A Minibinder Against DUF4926

The target was DUF4926, a bacterial protein, in a sequence that may represent only one of its domains.

Target sequence: MIPDIGDIIELVTDIPEKNLRAGVRGAVVHCHGNDVYEIEFTDENGETLDFSALHAKHFIVVWRAETRQWIPIAEQTSALVAGLPDDAAKEVLDFARFLFMRNYQSAGYKVLRKNSLSQHKHHTQIV

Starting binder sequence: MIPAREMLEYVRRRKREAGPEERAALNGIIRPDVYLLMRDSPTLEDFAERLAEEVAKEAARRAQ

Backbone model:
């Protein structure tokens, strides 16, 4: 996704020399070219804390000014993966497969255990 | 074209200098709309004019 003026971004790296931590959010206020953007960081009252010129590799877009919509988590995850080397992207896919399988098994297991517990008057065997 | 920093500092100065009614109108303009005004303004003079129009709209809305 190409950042544009008014978009809200979130840092995905620490930038210690600028005292910026991953997870902080700011707004795109200018496009410098070559994937470099001027970001305004604000306090809880909307007052400017700082400006920083940042390469798009340091952040993802989390809210679009044009649509006034939050970016879905799946799309934010895709944006992160798109910035990874192929080997790292494959690790993400492998972990996603693990989580998918765990949640499928966990959901099935919980249903089976729930039914088994409701039959406590007799010796119950899990099928 | 002026830097975004000058436009945003202008907004901050206007809020500090404004009386209560103008300050309330300025605070009522959501931040993304300010950024869009900045995008469309090649000079601080153009930005100041666009901002004044938005302030007047917000002040009128609040008076209803």
């Amino acid at each position: 996704m190409i950042p544009d003026i008014g978009d809200i971004i979130e840092l995905v790296t620490d930038i210690p020399e600028k005292n910026l931590r991953a997870g902080v959010r700011g707004a795109v206020v200018h496009c410098h070219g070559n994937d470099v953007y001027e970001i305004e960081f604000t306090d809880e009252n909307g007052e400017t804390l700082d400006f920083s010129a940042l390469h798009a590799k340091h952040f993802i877009v989390v809210w679009r000014a044009e649509t006034r919509q939050w970016i879905p988590i799946a799309e934010q995850t895709s944006a992160l993966v798109a910035g990874l080397p192929d080997d790292a992207a494959k690790e993400v896919l492998d972990f996603a497969r693990f989580l998918f399988m765990r949640n499928y098994q966990s959901a099935g297991y919980k249903v089976l255990r729930k039914n088994s517990l409701s039959q406590h008057k007799h010796h119950t065997q899990i099928v | 074209m002026i830097p975004a920093r000058e436009m945003l500092e202008y907004v901050r100065r206007r809020k500090r200098e404004a009386g209560p009614e103008e300050r309330a109108a300025l605070n009522g303009i959501i931040r993304p709309d300010v950024y869009l005004l900045m995008r469309d303004s090649p000079t601080l003079e153009d930005f100041a004019e666009r901002l004044a129009e938005e302030v007047a709209k917000e002040a009128a809305r609040r008076a209803q």

Every structure and every statement about binding here came from a computed prediction, not a measurement.

Round 1 made the changes R12Q, in the binder's first helix, and R31Q, in its third, and the variant ranked about level with the starting design. Each change replaced a long, positively charged arginine with a shorter, neutral amide. Neither sequence could be placed on the target with confidence, so no contacts could be assigned. The starting sequence remained the working design.

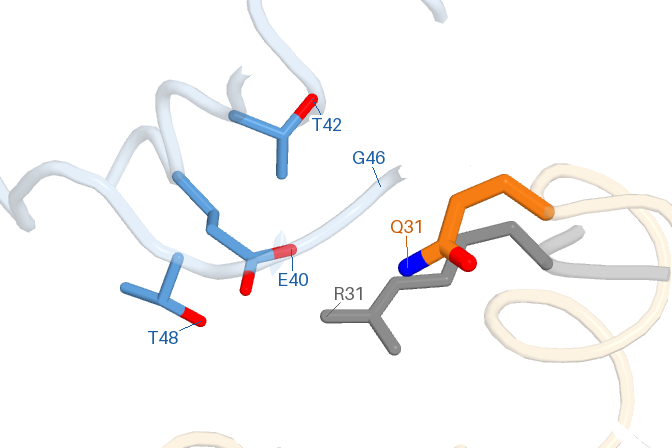
R31Q is shown with target Glu40, Thr42, Gly46 and Thr48, with the old side chain in gray, the new one in orange and the target's residues in blue. Each close-up shows one of several predicted models, with close polar atoms joined by dashes; the text counts only contacts that most of the models share.

In round 2, A4R in the first helix and Y35D in the third gave a variant that ranked lower. A small side chain became large and positive, and an aromatic ring gave way to a short acid. Without a reliable model of the complex, neither could be singled out, and both were dropped.

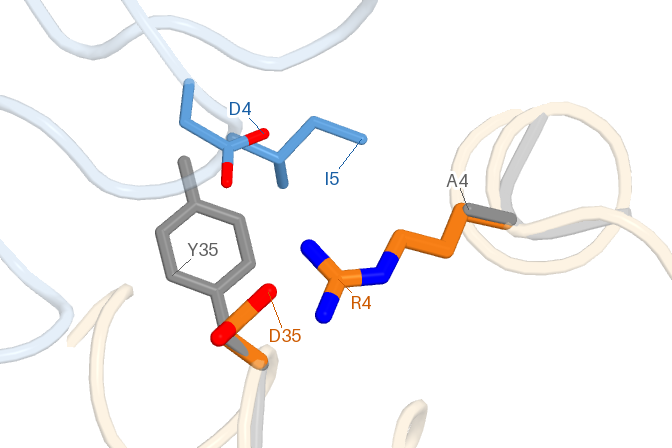
Y35D and A4R are shown with target Asp4 and Ile5, with the old binder laid onto the new pose.

Round 3 paired L8A with L36F, again in the first and third helices, and was predicted to bind more weakly. The former removed most of a hydrophobic side chain, while the latter added bulk. Such changes can disturb a small protein's own packing as well as its interface, but the binding position was too uncertain to offer an explanation. Both leucines stayed.

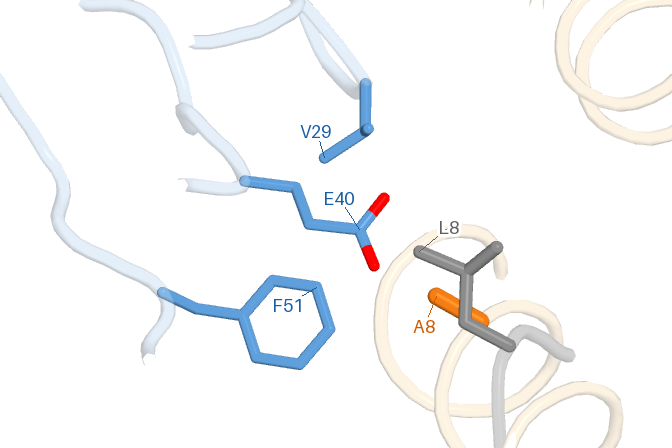
L8A is shown with target Val29, Glu40 and Phe51.

R31T and D33E, close together in the third helix, made up round 4, and the result ranked below the working design. Threonine removed the charge and reach of Arg31, while glutamate lengthened the acid at position 33. No dependable contacts emerged, and the pair was set aside.

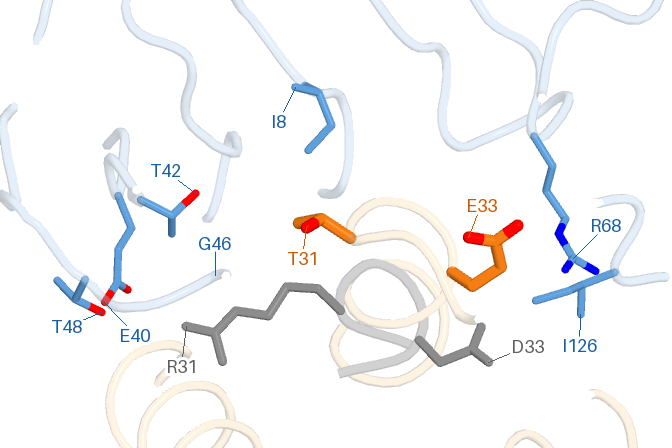
R31T and D33E are shown with target Ile8, Glu40, Thr42, Gly46, Thr48, Arg68 and Ile126.

With R5W in the first helix and R31E in the third, round 5 was predicted to bind worse. One arginine became a bulky aromatic residue and the other an acid, making the binder more negative. Its placement was still unresolved, so the loss could not be tied to any target residue. Neither change was kept.

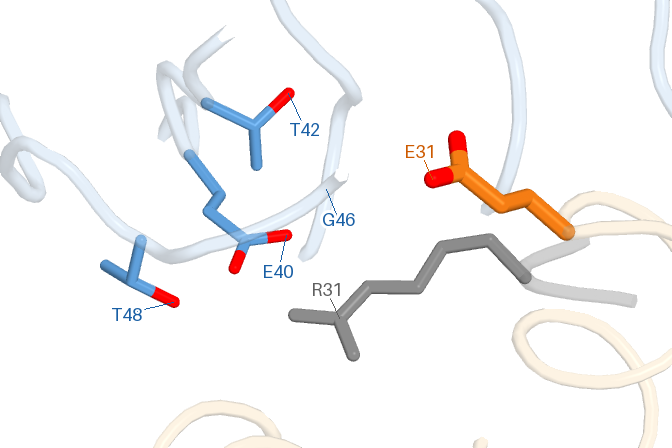
R31E is shown with target Glu40, Thr42, Gly46 and Thr48.

Round 6 placed D33P and L36M in the third helix and ranked lower. Proline removed a negative charge and restricted the backbone, while methionine offered a more flexible hydrophobic chain than leucine. The model gave no trustworthy interface in which to judge them, and the working design stood.

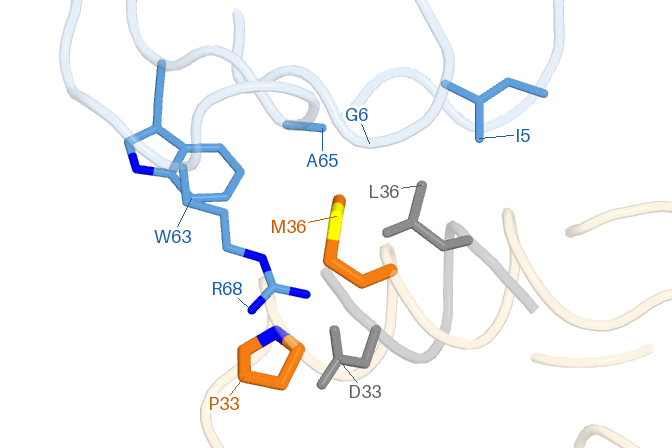
L36M and D33P are shown with target Ile5, Gly6, Trp63, Ala65 and Arg68.

Round 7 combined L8Y in the first helix with I30V in the loop before the third, and predicted binding was weaker. Position 8 gained a ring and a hydroxyl group, while position 30 became smaller but stayed hydrophobic. Again the binder found no convincing position, and the changes were discarded.

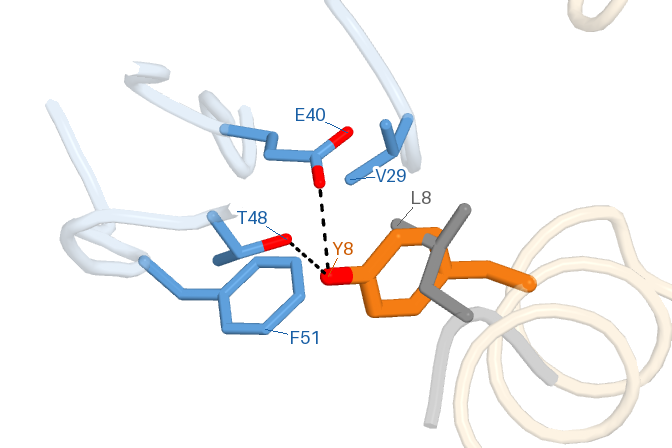
L8Y is shown with target Val29, Glu40, Thr48 and Phe51.

The changes in round 8 were Y35T and R39E, and they lowered the ranking. Together they stripped an aromatic ring from the third helix and reversed a charge one turn further along. With the complex uncertain before and after, the cause remained open, and neither was carried forward.

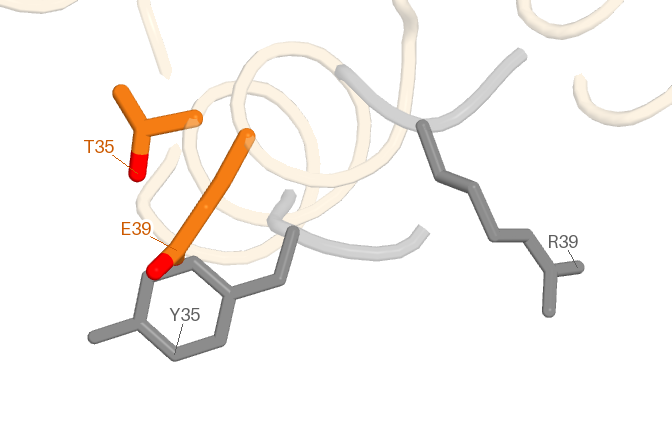
Y35T and R39E are shown with the old binder laid onto the new pose and no target residue close enough to be drawn.

Round 9 introduced I30E in the loop and E54R in the fourth helix, and the variant was predicted to bind far better. The binder now had a confident placement, in which its Glu30 formed a salt bridge with target Arg68. Isoleucine could not have offered that arginine an opposite charge. Binder Arg54 made no consistent contact with the target, so Glu30 was the likelier source of the gain, although the two were not tested separately. Both entered the working design.

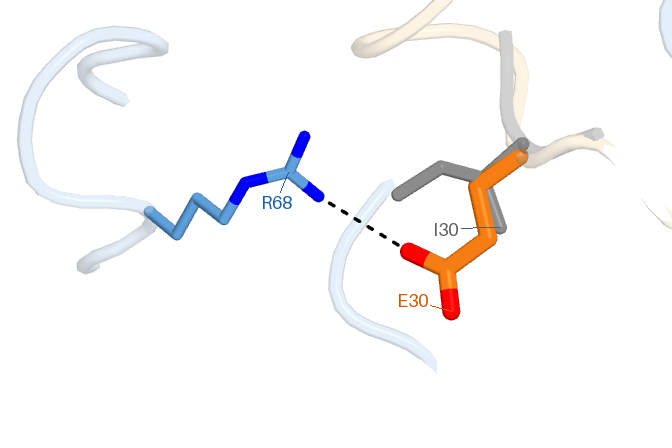
I30E is shown with target Arg68.

In round 10, R5K in the first helix and P32V in the third raised the ranking by a large margin. Binder Arg5 had formed a salt bridge with target Glu38 and rested against Phe51. Lysine preserved both interactions and also packed against Glu38. Binder Pro32 had touched target Trp63, and valine extended that contact to Ala65. The slimmer cation and the branched hydrophobic side chain may each have fitted their surfaces more closely, but their contributions could not be separated. Both were carried forward.

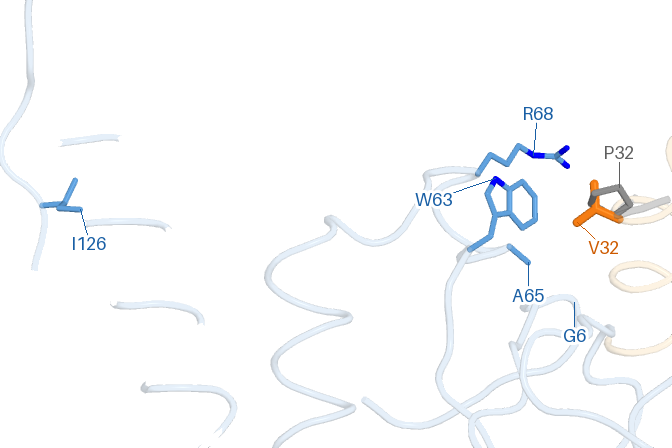
P32V is shown with target Gly6, Trp63, Ala65, Arg68 and Ile126.

Round 11 tried K15R in the first helix and R39H in the third, and predicted binding became much weaker. Binder Lys15 had made a salt bridge with target Glu47, which arginine only grazed despite carrying the same charge. His39 still lay against target Ile5 but, being shorter and mostly neutral, lacked the bridge that Arg39 had made to Glu66.

Elsewhere, binder Arg12 gained a hydrogen bond to target Thr48, while binder Ile2 lost its packing on His30 and Glu38, and Lys5 its packing on Glu38. The lost charge pairs and a shift at the binder's N-terminal end could both have contributed. The working design was unchanged.

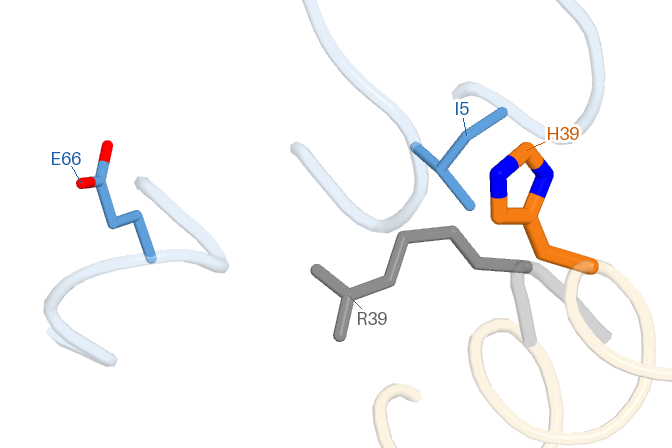
R39H is shown with target Ile5 and Glu66.

R31Q and D33E, both in the third helix, came together in round 12, which ranked far lower. Binder Arg31 had formed a salt bridge with target Glu40 and hydrogen bonds to Thr48 and the backbone of Gly46. Glutamine retained only a faint touch on Glu40. Binder Glu33, by contrast, kept the bridge that Asp33 had made to target Arg68.

This pointed to the loss of arginine, whose guanidinium group can serve several acceptors at once, as the main cause. R31Q had also been part of the neutral result in round 1, but that design may have had no settled interface to lose. Both changes were rejected.

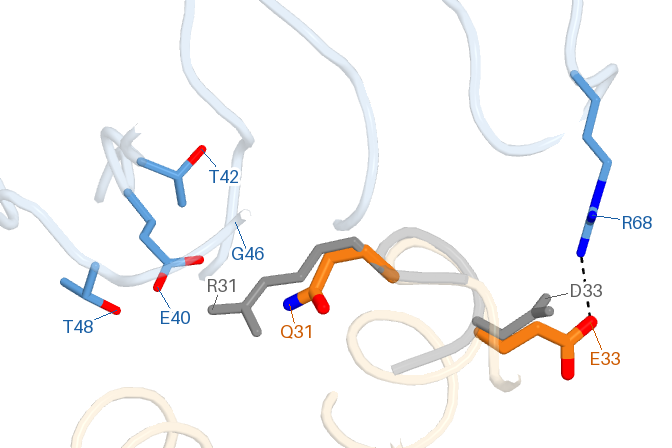
R31Q and D33E are shown with target Glu40, Thr42, Gly46, Thr48 and Arg68.

Round 13 made K5Q in the first helix and Y35S in the third, and was predicted to bind far worse. The binder no longer settled into a reliable position. Its Tyr35 had covered target Gly6, Ala27 and Val29 while hydrogen bonding to Glu40, a combination of breadth and reach that serine could not supply. Glutamine, meanwhile, lacked the charge with which Lys5 had paired with target Glu38. Either loss might have been decisive, and both original residues stayed.

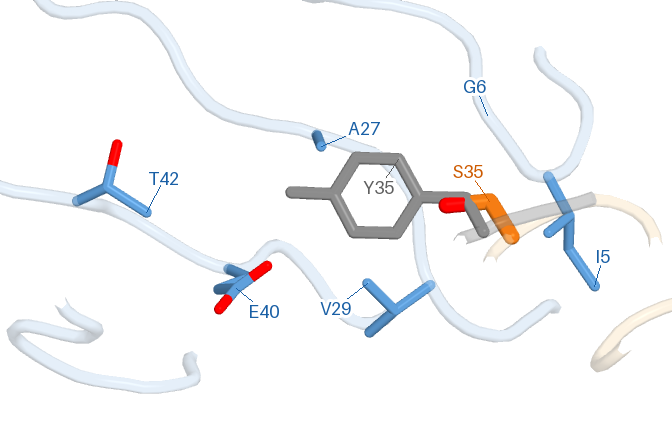
Y35S is shown with target Ile5, Gly6, Ala27, Val29, Glu40 and Thr42.

For round 14 the changes were P3L, at the start of the first helix, and E49G, in the fourth, and the variant was predicted to bind more tightly. Neither position had a lasting contact with the target before or after, so the contacts did not explain the gain. An indirect effect on the binder's shape or charge was possible. Both changes joined the working design.

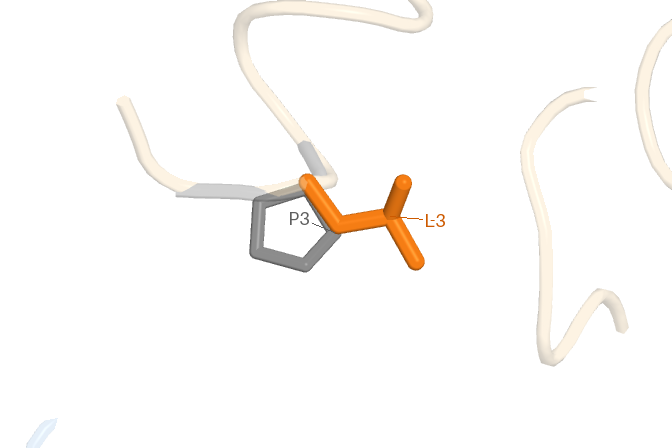
P3L is shown with no target residue close enough to be drawn.

Round 15 combined K15L in the first helix with E30D in the loop and ranked much lower. Leucine gave up the salt bridge between binder Lys15 and target Glu47 and made no steady contact in its place. Asp30 kept its negative charge but hardly reached target Arg68, and neighbouring binder Arg31 lost its hydrogen bond to Thr48. Aspartate is one methylene shorter than glutamate, which suggested that length mattered at position 30 as well as charge, though the loss at position 15 may have shared in the decline. Neither change was adopted.

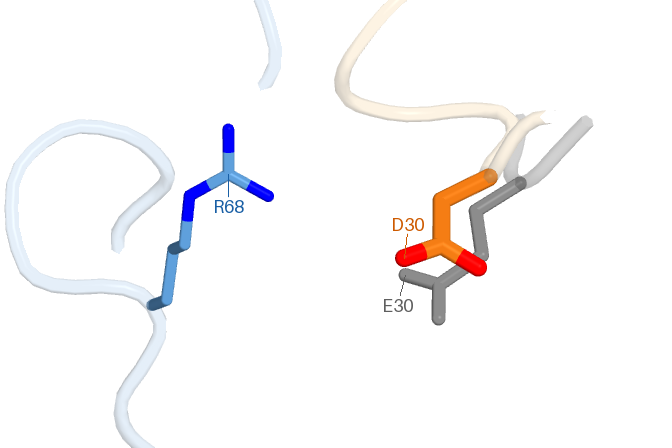
E30D is shown with target Arg68.

In round 16, I2K in the N-terminal loop and R12Q in the first helix left the binder predicted to bind far more weakly. Binder Ile2 had nestled against target His30, His32 and Glu38, whereas lysine had no stable contact, and binder Met1 moved onto the histidines. Binder Ala4 also lost its packing on target Val29, and Lys5 its packing on Glu38.

Gln12 gained a hydrogen bond to target Glu47, where Arg12 had only brushed Glu47 and Thr48. The likelier problem was therefore the loss of a hydrophobic anchor at position 2. The pair was dropped.

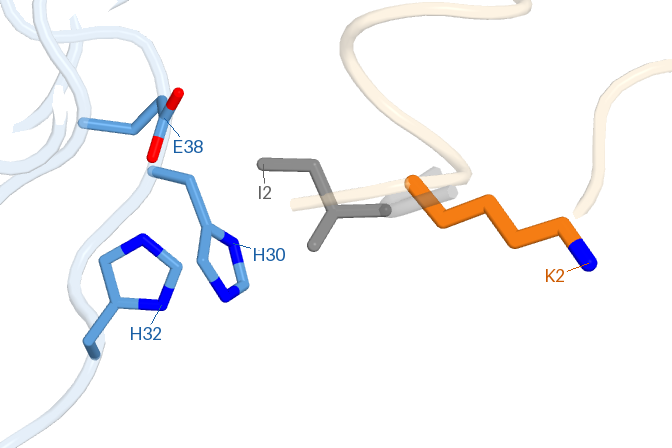
I2K is shown with target His30, His32 and Glu38.

Round 17 brought I2V in the N-terminal loop together with D33N in the third helix, and the ranking fell steeply. Valine, though hydrophobic, did not hold the site that Ile2 had filled. Binder Met1 took over target His30, His32 and Glu38, and Lys5 again lost its packing on Glu38. Binder Asn33 made a hydrogen bond to target Arg68 in place of the aspartate's salt bridge.

The similar rearrangement with lysine and valine suggested that position 2 needed both the size and the nonpolar character of isoleucine, although the missing charge at position 33 could also have hurt. The working design stayed as it was.

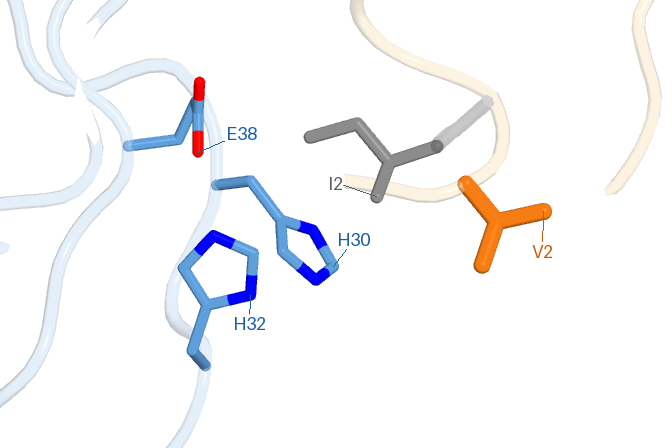
I2V is shown with target His30, His32 and Glu38.

Round 18 tested E30T in the loop and M38S in the third helix, and the variant was predicted to bind much worse. It could no longer be placed with confidence. Short, neutral threonine could not replace the salt bridge from binder Glu30 to target Arg68, whereas binder Met38 had only skimmed target Val29. Position 30 was the likelier cause, in keeping with the other residues tried there, though serine might also have weakened the binder's own packing. Both changes were left out.

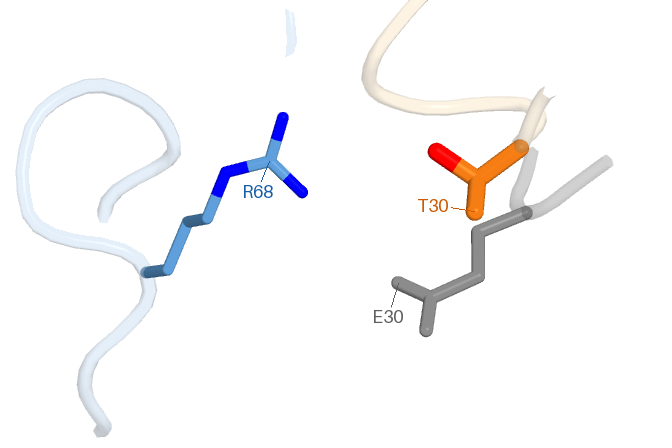
E30T is shown with target Arg68.

The best design overall was the working design from round 14, which carried P3L, R5K, I30E, P32V, E49G and E54R. It ranked far higher than the start and had a confidently predicted interface.

Final binder sequence: MILAKEMLEYVRRRKREAGPEERAALNGIERVDVYLLMRDSPTLEDFAGRLAERVAKEAARRAQ

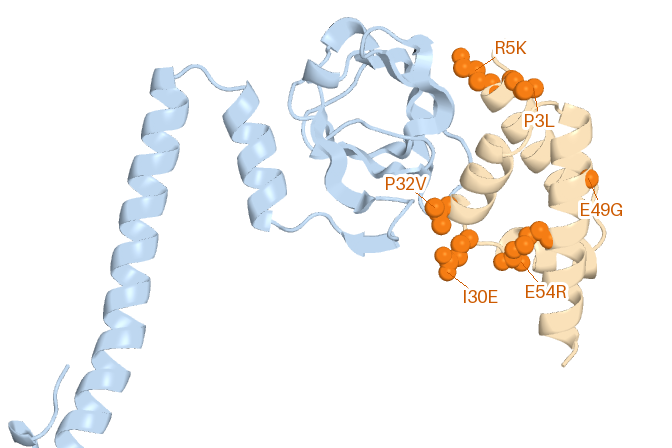
The whole final complex is shown with the target in pale blue, the binder in pale orange and the side chains that differ from the start as orange spheres.

For this target, the predictions favored a binder that matched charges with side chains of the right reach. Binder Glu30 and Asp33 both paired with target Arg68. Binder Arg31 engaged Glu40, Thr48 and the Gly46 backbone, while Lys5 paired with Glu38 and Lys15 with Glu47.

They also favored close packing around those charges. Binder Tyr35 supplied a broad ring over target Gly6, Ala27 and Val29 and a hydrogen bond to Glu40, and Ile2 filled the site by His30, His32 and Glu38. Binder Ala4 and Leu8 met target Val29, Leu8 and Lys5 met Phe51, Val32 lay against Trp63 and Ala65, and the long chain of Arg39 rested on Ile5.

Because changes came in pairs, the case for any single residue remained an inference. Taken together, the predictions argued against shortening or neutralizing Glu30, removing the positive charge at positions 5, 15, 31 or 39, losing the ring at position 35, and making position 2 smaller or charged. Even conservative changes such as E30D, K15R and I2V lost contacts, so the favored side chains were those that suited their sites in length and shape as well as in chemical class.